# Reshaping a minibinder against a PI3K helical domain

A tryptophan on a surface loop is the landmark of this site, on the PIK helical domain of mouse phosphatidylinositol 3-kinase C2 domain-containing subunit gamma.

The target sequence: RTDHEEPPRECLKHIAKLSQKKSPLLLSEEKRRYLWFYRLYCNNENSSLPLVLGSAPGWDEETVSEMHAILRRWTFSHPWEALGLLTSRFPDQDIREVAVQQLDTLLTDELLDCLPQLVQAVKFEWNLESPLVELLPRRPLQSIRVAHCLYWLLRDAQGEAYFKSWYQELLAALQFC

The starting 63-residue minibinder: DERERERRRQFRLRAARANLLDRLAREIGSPDVYGRAEEDGDTARIEVFHGDRIERETVDLAD

The predicted pose of the binder on its target:
């Protein structure tokens, strides 16, 4: 058969079915290959960016270039959708920068709702020179509600032995501001 | 040339970290895998963990 692609409607249905899973860890290798093969048909209506990018076959330069192209053209339905890009699955700083840019557009109440997840996401960073770490001290300058919530979350997070010094640095940065 | 060498080193580091974290996450079936890396010349020491499980790997960055 020399059919270049499935009919768009059938392909869109299959993408949506595969994308009911929120994590690429839950998809078999075959299903990830399907999503990556049809990556140009994936969008915010039938899939999610973390799932599409998480289905990529590797980290060679050609694949990373394609991931960045998808990232640039992606339309987020809501900035919260970018949270999945801040896991250990995506160490690429350009991808994480876009995710933080999306989350920085959250309204105060929306930011407060996901702030616990953002504080926990610090553990997914390889170091403290990351977009997420830069975001966390900045938003409290705009809202005392955010500053108060972040303070308590960071104080509680210091109990995690492997990351205590990281959270201590973040807490110091918050109090200095 | 020097910029190209540095670009390839950073790309290899990103790939190595991503592959190791992805491998461990798949082995335990959890995305809650954390890692730190420390470069030392042409090598990097990566420590990855999930809860009390710790794995360490030295990665050659030489090209």
């Amino acid at each position: 058969r020399t059919d270049h692609e499935e009919p768009p409607r059938e392909c869109l249905k299959h993408i949506a079915k595969l994308s009911q899973k929120k994590s690429p860890l839950l998809l078999s290798e075959e299903k990830r290959r399907y999503l990556w093969f049809y990556r140009l048909y994936c969008n915010n209506e039938n899939s999610s960016l973390p799932l599409v990018l998480g289905s990529a076959p590797g980290w060679d330069e050609e694949t990373v270039s394609e991931m960045h192209a998808i990232l640039r053209r992606w339309t987020f339905s809501h900035p919260w959708e970018a949270l999945g890009l801040l896991t250990s699955r995506f160490p690429d700083q350009d991808i994480r920068e876009v995710a933080v840019q999306q989350l920085d557009t959250l309204l105060t109440d929306e930011l407060l709702d996901c702030l616990p997840q953002l504080v926990q996401a610090v553990k997914f960073e390889w170091n403290l020179e990351s977009p997420l770490v830069e975001l966390l001290p900045r938003r409290p300058l705009q809202s005392i509600r955010v500053a108060h919530c972040l303070y308590w979350l960071l104080r509680d997070a210091q109990g995690e032995a492997y990351f205590k010094s990281w959270y201590q640095e973040l807490l110091a940065a918050l109090q200095f501001c | 040339d020097e910029r190209e060498r540095e670009r390839r080193r950073q790309f290899r580091l990103r790939a190595a970290r991503a592959n190791l974290l992805d491998r461990l996450a798949r082995e335990i079936g959890s995305p809650d895998v954390y890692g730190r890396a420390e470069e030392d010349g042409d090598t990097a020491r990566i420590e990855v963990f999930h809860g009390d499980r710790i794995e360490r790997e030295t990665v050659d960055l030489a090209d």

The binder meets that tryptophan, Trp126, with its first helix and two strands. Every structure and binding outcome here comes from computation, and nothing has been measured. Each mutant is made from and compared with the parent, the best design so far.

## R17Y+G35A

The binder's Arg17, in helix 1, lies against target Trp126, while Gly35 in strand 1 grazes target Glu125 and Trp126. The mutant is predicted to be indistinguishable from the parent. Tyr17 keeps the tryptophan and adds target Pro91, but the ring apparently offers little over arginine's long stem. Neither mutation is kept.

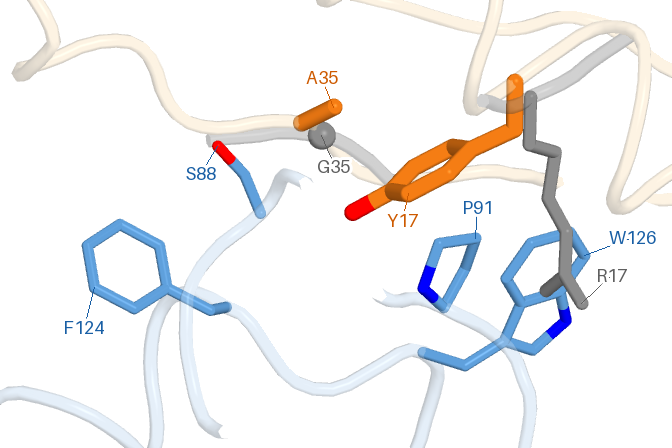
R17Y+G35A, with old side chains in gray, new ones in orange, and target Ser88, Pro91, Phe124 and Trp126 in blue. The close-ups each come from a single predicted structure, whose polar contacts are dashed; the text follows the consensus of the predictions, so the two can differ.

## A37V

Binder Ala37, in strand 1, also rests on target Trp126. With valine there, binding is expected to stay level. Val37 meets the same ring, and small contact changes elsewhere may cancel out. The parent stays.

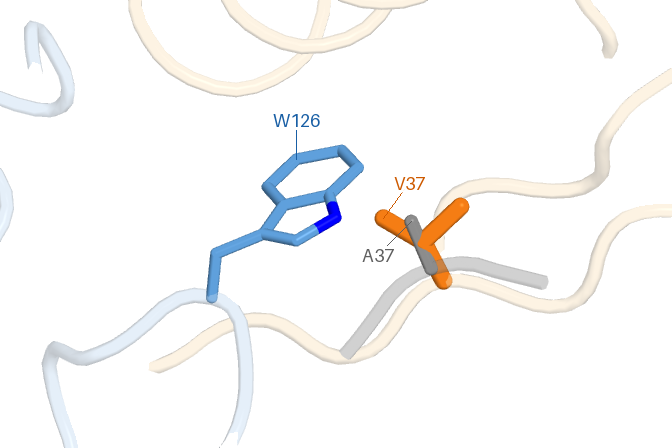
A37V beside target Trp126.

## R26M

Arg26 in the binder's helix touches target Leu25 and Arg32, close to the positive charges of both Arg32 and Arg89. The predicted effect of methionine is neutral. Met26 keeps the Arg32 contact without the like charge, so that repulsion may cost little. It is not kept.

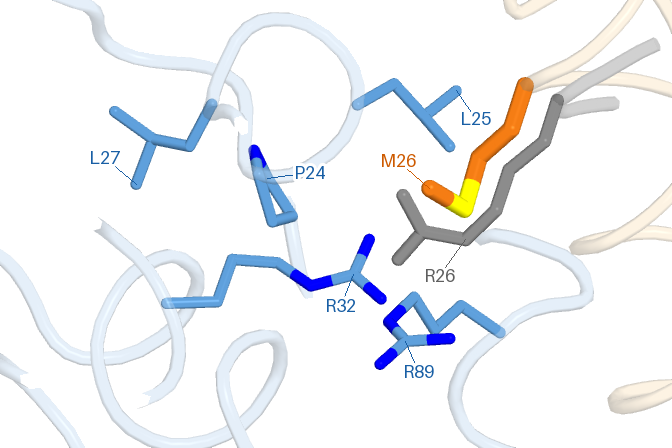
R26M among target Leu25, Arg32 and Arg89.

## R14K+S30Y

The binder's helical Arg14 forms a salt bridge with target Asp92, and its loop residue Ser30 brushes target Leu25. Against the parent, this mutant is predicted to bind tighter. Lys14 preserves the bridge and settles against target Pro91 and Asp92, while Tyr30 finds no steady partner. Lysine's closer fit is a plausible reason, though neither mutation is tested alone. Both carry forward.

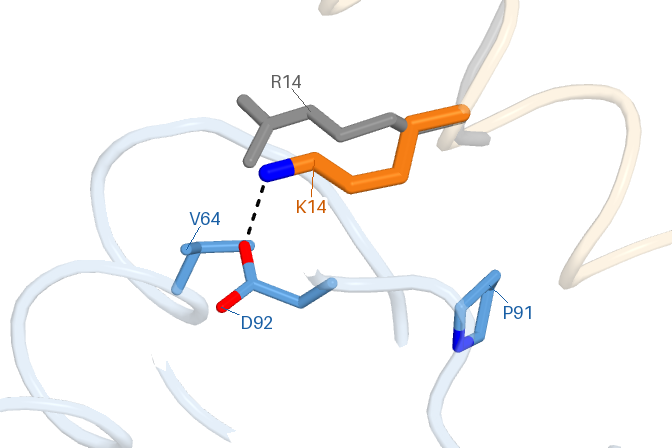
R14K with target Val64, Pro91 and Asp92.

## K14L+R17V+A37V+F49R

Binder Lys14 pairs with target Asp92, Arg17 and Ala37 flank target Trp126, and Phe49 in strand 2 leans on target Tyr162 and Phe163. The prediction is for looser binding. Leu14 gives up the salt bridge but reaches target Trp59, both valines meet Trp126, and Arg49 keeps only Tyr162. Binder Phe11 loses target Trp59 and Val64, which may contribute. The set is dropped.

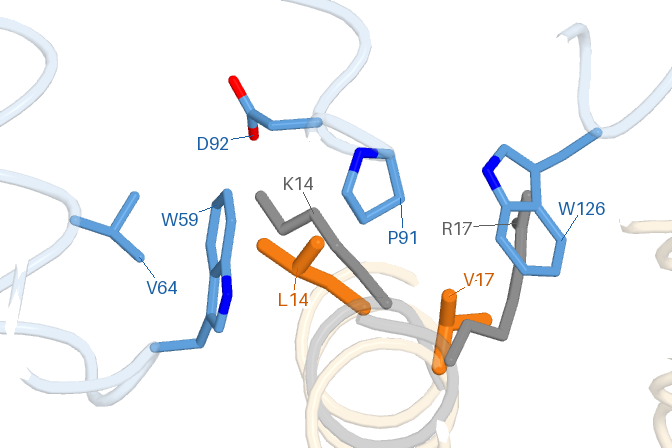
K14L+R17V near target Trp59, Pro91, Asp92 and Trp126.

## V33F

Val33, in the binder's loop, hydrogen-bonds through its backbone to target Ser88. Once phenylalanine replaces it, binding is expected to fall sharply, and the binder cannot be placed reliably. Perhaps the loop has no room for a ring while holding that bond.

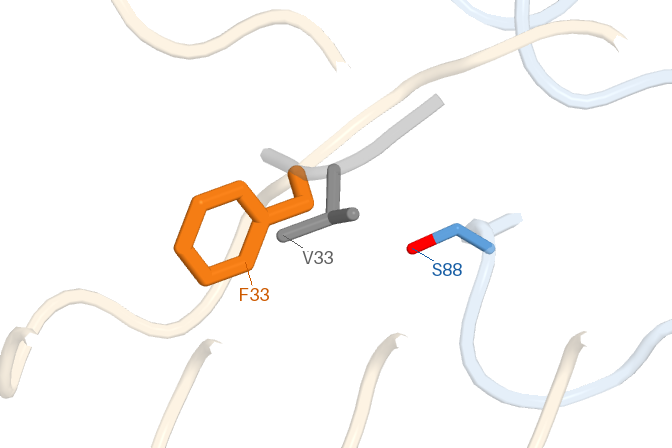
V33F beside target Ser88.

## R17H+D22I+R26Y+F49W

On the binder, Arg17 touches target Trp126, Asp22 skims target Leu25 and Arg89, Arg26 now bridges to target Glu29, and Phe49 meets target Tyr162 and Phe163. The combination is computed to be strongly unfavorable. No dependable complex emerges, so the cost cannot be divided between lost charges and added bulk.

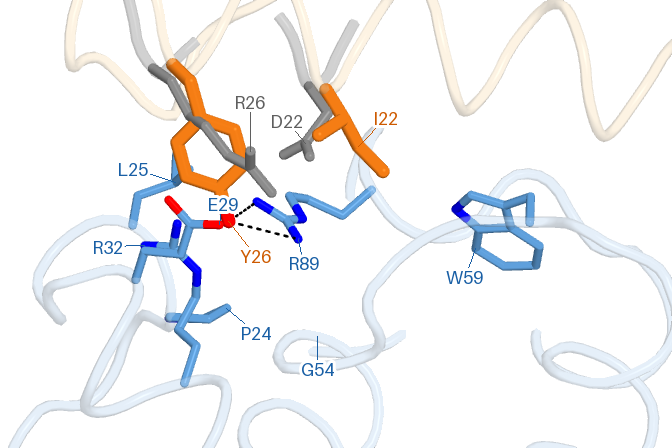
R26Y+D22I near target Leu25, Glu29, Arg32 and Arg89.

## K14L+A37V

Binder Lys14 lies along target Pro91 and Asp92, and Ala37 against target Trp126. This pair is predicted to bind far more weakly than the parent, with no trustworthy arrangement to inspect. The loss is milder when R17V+F49R accompany it, which suggests that these positions depend on one another.

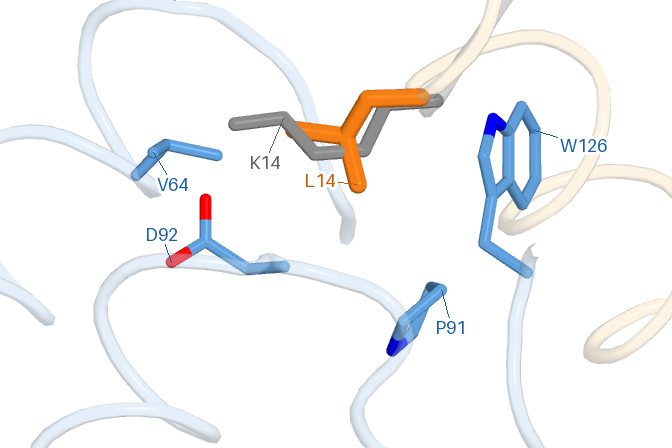
K14L with target Val64, Pro91, Asp92 and Trp126.

## A25S+R26A

Late in the binder's helix, Ala25 touches target Leu25, and Arg26 engages target Glu29 and Arg32. The mutant is modelled as probably no different from the parent, which stays. Ser25 only grazes the leucine and Ala26 holds nothing steadily, so the Glu29 salt bridge looks dispensable.

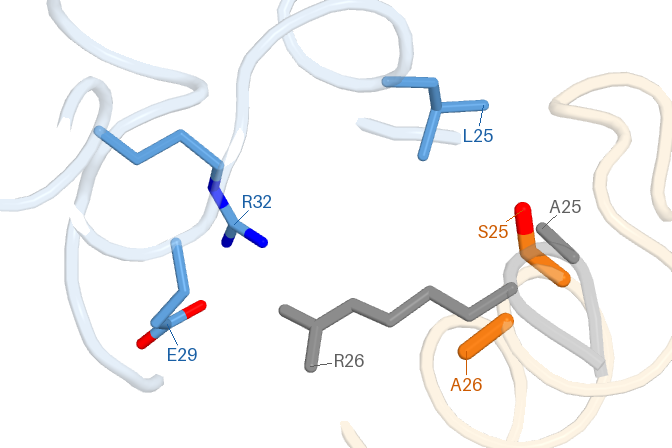
R26A+A25S facing target Leu25, Glu29 and Arg32.

## K14N+L21Q+R36Y+V48W

Binder Lys14 bridges to target Asp92, and Leu21 spans target Ser88 and Trp126. On the binder's strands, Arg36 meets target Tyr162 and Val48 just reaches Trp126. With all four replaced, binding is expected to drop steeply. The placement becomes uncertain, though a polar glutamine beside the tryptophan is one plausible cost.

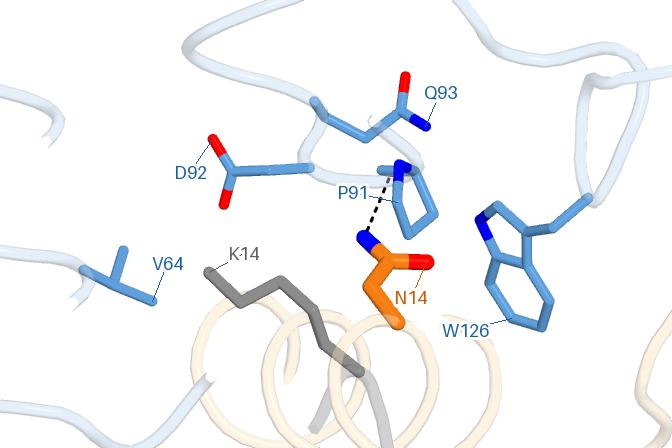
K14N near target Pro91, Asp92 and Gln93.

## K14Q+R17V+D32I+Y34L

The binder's Lys14 and Arg17 contact target Asp92 and Trp126 respectively. Its loop residue Asp32 touches target Phe124, and Tyr34 in strand 1 nestles among target Lys123, Phe124 and Phe163. The predicted effect is very unfavorable, leaving no credible docking. Losing the ring at 34 may matter, but that mutation is not isolated.

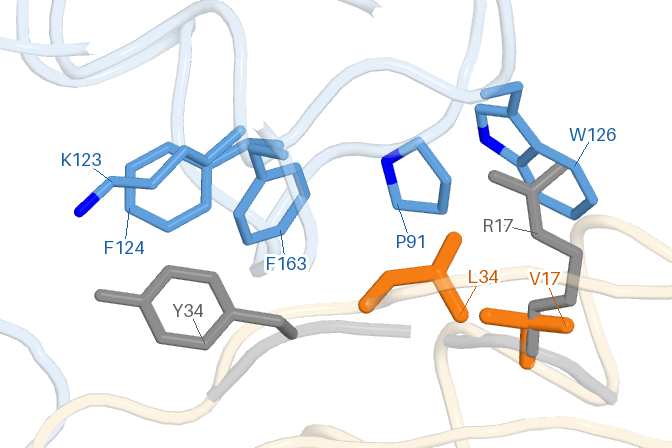
Y34L+R17V with target Lys123, Phe124, Trp126 and Phe163.

## P31T+Y34S+G35V+F49R

Binder Pro31 lightly touches target Ser23, Leu25 and Ser88, and Gly35 skirts target Glu125 and Trp126. Binder Tyr34 and Phe49 together cover target Lys123, Phe124, Tyr162 and Phe163. Relative to the parent, predicted binding is far weaker. Without a reliable structure, one can only suspect that serine leaves the aromatic patch uncovered or that valine crowds position 35.

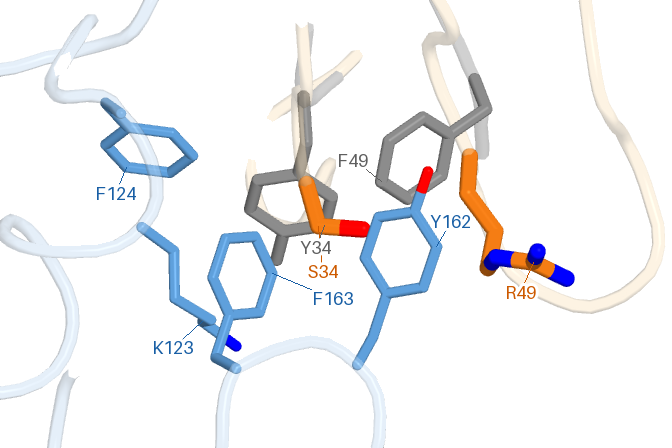
Y34S+F49R against target Lys123, Phe124, Tyr162 and Phe163.

## F11Y+A25L+D32Y+R36S

Phe11 in the binder's helix lies across target Trp59, Asp60, Glu61 and Val64. Binder Ala25, Asp32 and Arg36 touch target Leu25, Phe124 and Tyr162 respectively. This mutant is modelled as probably looser, and it docks differently. Tyr11 hydrogen-bonds to target His68 and Tyr32 to the target backbone from Phe124 to Trp126, while binder Leu25 and Ser36 make only glancing contact. The new bonds apparently do not repay the move, and the parent stays.

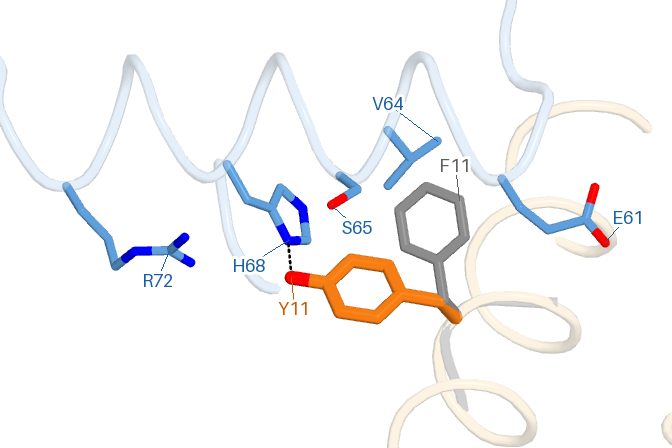
F11Y near target Glu61, Val64, Ser65 and His68, with the old binder laid onto the new pose.

## K14L+R17V+G35A+F49R

Binder Lys14 still pairs with target Asp92, Arg17 and Gly35 border target Trp126, and Phe49 rests on target Tyr162 and Phe163. With these mutations, binding is expected to increase, and all four carry forward. Leu14 lies against target Pro91 and Asp92, Val17 against Trp126 and Arg49 against Tyr162, while Ala35 edges toward target Trp166. Binder Leu13 and Leu21 gain Trp126 and Pro91 respectively, so nonpolar packing may outweigh the lost salt bridge. The earlier, looser set differs only in having A37V instead of G35A.

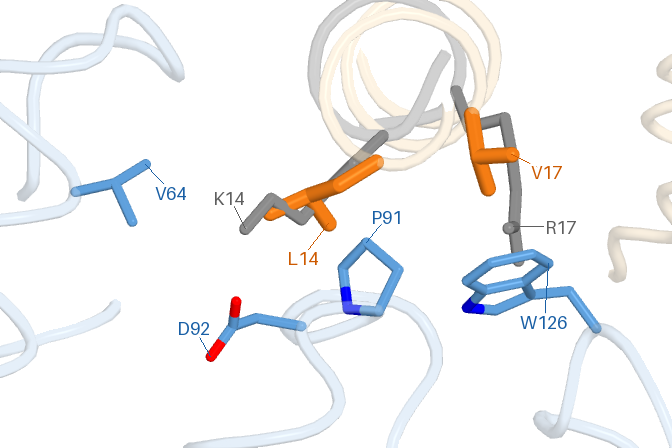
K14L+R17V with target Val64, Pro91, Asp92 and Trp126.

## A37I

Binder Ala37 now both touches target Trp126 and shares a backbone hydrogen bond with it. Isoleucine is predicted to be unfavorable. Ile37 retains both interactions, but binder Val33 loses its bond to target Ser88, as though the larger side chain nudges the binder out of place.

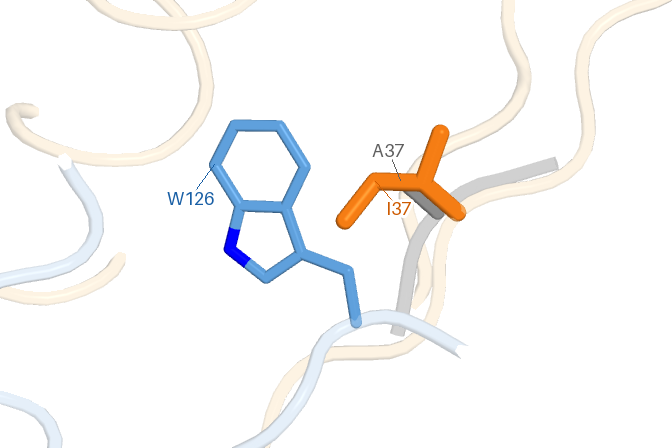
A37I beside target Trp126.

## Y30L+V33T+Y34F+A37I

In the binder's loop, Tyr30 brushes target Leu25 and Val33 bonds to target Ser88. In its strand, Tyr34 meets target Lys123, Phe124 and Phe163, and Ala37 meets target Trp126. Mutant and parent are predicted to bind about equally, so the parent stays. The binder shifts, and the backbone of Leu30 takes over the Ser88 bond from position 33. Phe34 and Ile37 keep their predecessors' contacts. That rearrangement may absorb the isoleucine's cost, and the hydroxyl at 34 seems optional.

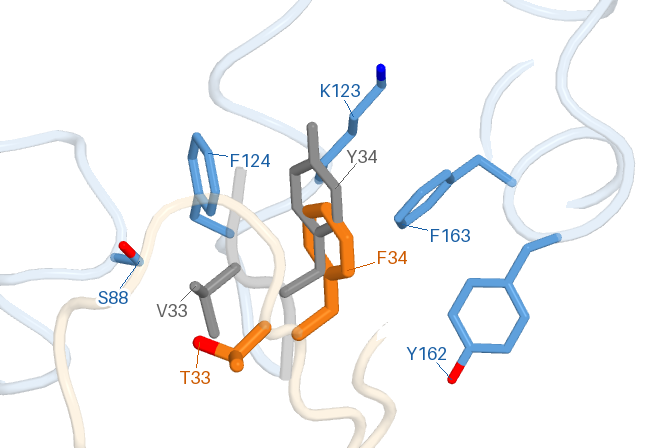
Y34F+V33T among target Ser88, Lys123, Phe124 and Phe163.

## A37V with Ala35 present

Binder Ala37 sits against target Trp126, bonded backbone to backbone. Valine is predicted to make binding slightly tighter, and it is kept. Val37 preserves those contacts and adds a backbone hydrogen bond to target Asn127, perhaps because it fits this parent better than the bulkier isoleucine. This mutant differs from the looser K14L+R17V+A37V+F49R only by G35A, so Ala35 helps in this setting, although its light contacts hardly explain why.

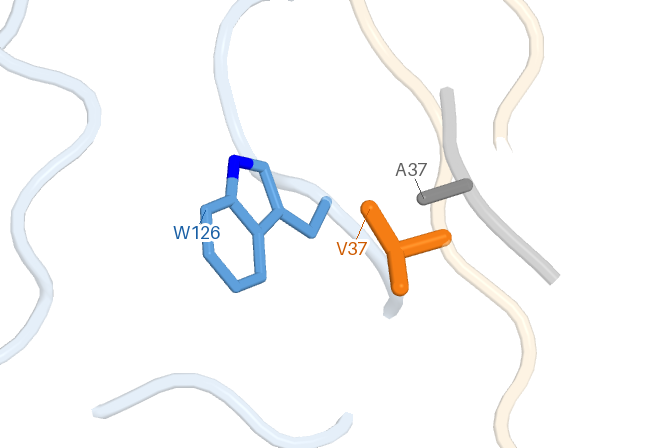
A37V against target Trp126.

## L14Q+Y30L+Y34A+H50A

Binder Leu14 now sits among target Trp59, Val64, Pro91 and Asp92, and Tyr30 against target Ser88 and Arg89. Binder Tyr34 covers target Lys123, Phe124 and Phe163, while His50 in strand 2 has no regular partner. Once all four change, binding is expected to decrease greatly. Gln14 turns toward target Gln93 and Trp126, Leu30 disengages, Ala34 retains only Phe163, and Ala50 stays clear. Lost packing at several places probably adds up.

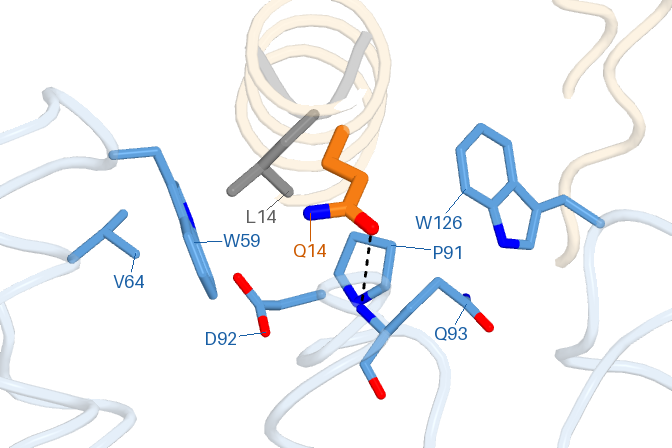
L14Q among target Trp59, Val64, Pro91, Asp92, Gln93 and Trp126.

## What this target wants

The best design is R14L+R17V+S30Y+G35A+A37V+F49R relative to the start. It is predicted to bind far better, with moderate confidence in the modelled interface.

Its sequence: DERERERRRQFRLLAAVANLLDRLAREIGYPDVYARVEEDGDTARIEVRHGDRIERETVDLAD

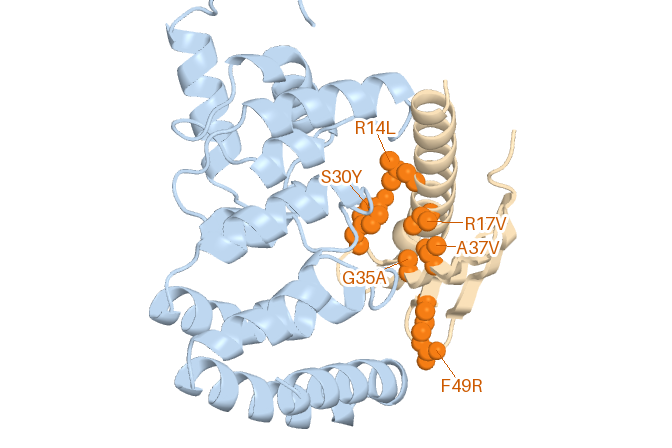
The whole final complex, with the target pale blue, the binder pale orange, and side chains that differ from the start as orange spheres.

The predictions favor an aliphatic surround for target Trp126, supplied by binder Leu13, Val17 and Val37, with a backbone hydrogen bond from position 37. Size matters on that strand: alanine suits 35, and valine at 37 helps a little only in the later setting, where isoleucine alone costs.

Along the helix, they favor nonpolar binder residues (Phe11, Leu14, Ala18 and Leu21) over target Trp59, Val64 and Pro91. Lysine at 14 also serves, pairing with target Asp92, and leucine surpasses it only alongside Val17, Ala35 and Arg49. Binder position 34 appears to need an aromatic ring against target Phe124 and Phe163, since every mutant lacking one fares far worse, though always with other mutations present. Binder Arg36, Glu47 and Arg49 complete that edge at target Tyr162.

The predictions discourage a bulky ring at binder position 33, whose backbone bonds to target Ser88, and, less certainly, neutral polar residues at 14 or 21. Replacing binder Arg26 brings no predicted gain. Above all, they favor judging the residues around the tryptophan together, because the same mutation fares differently as its neighbors change.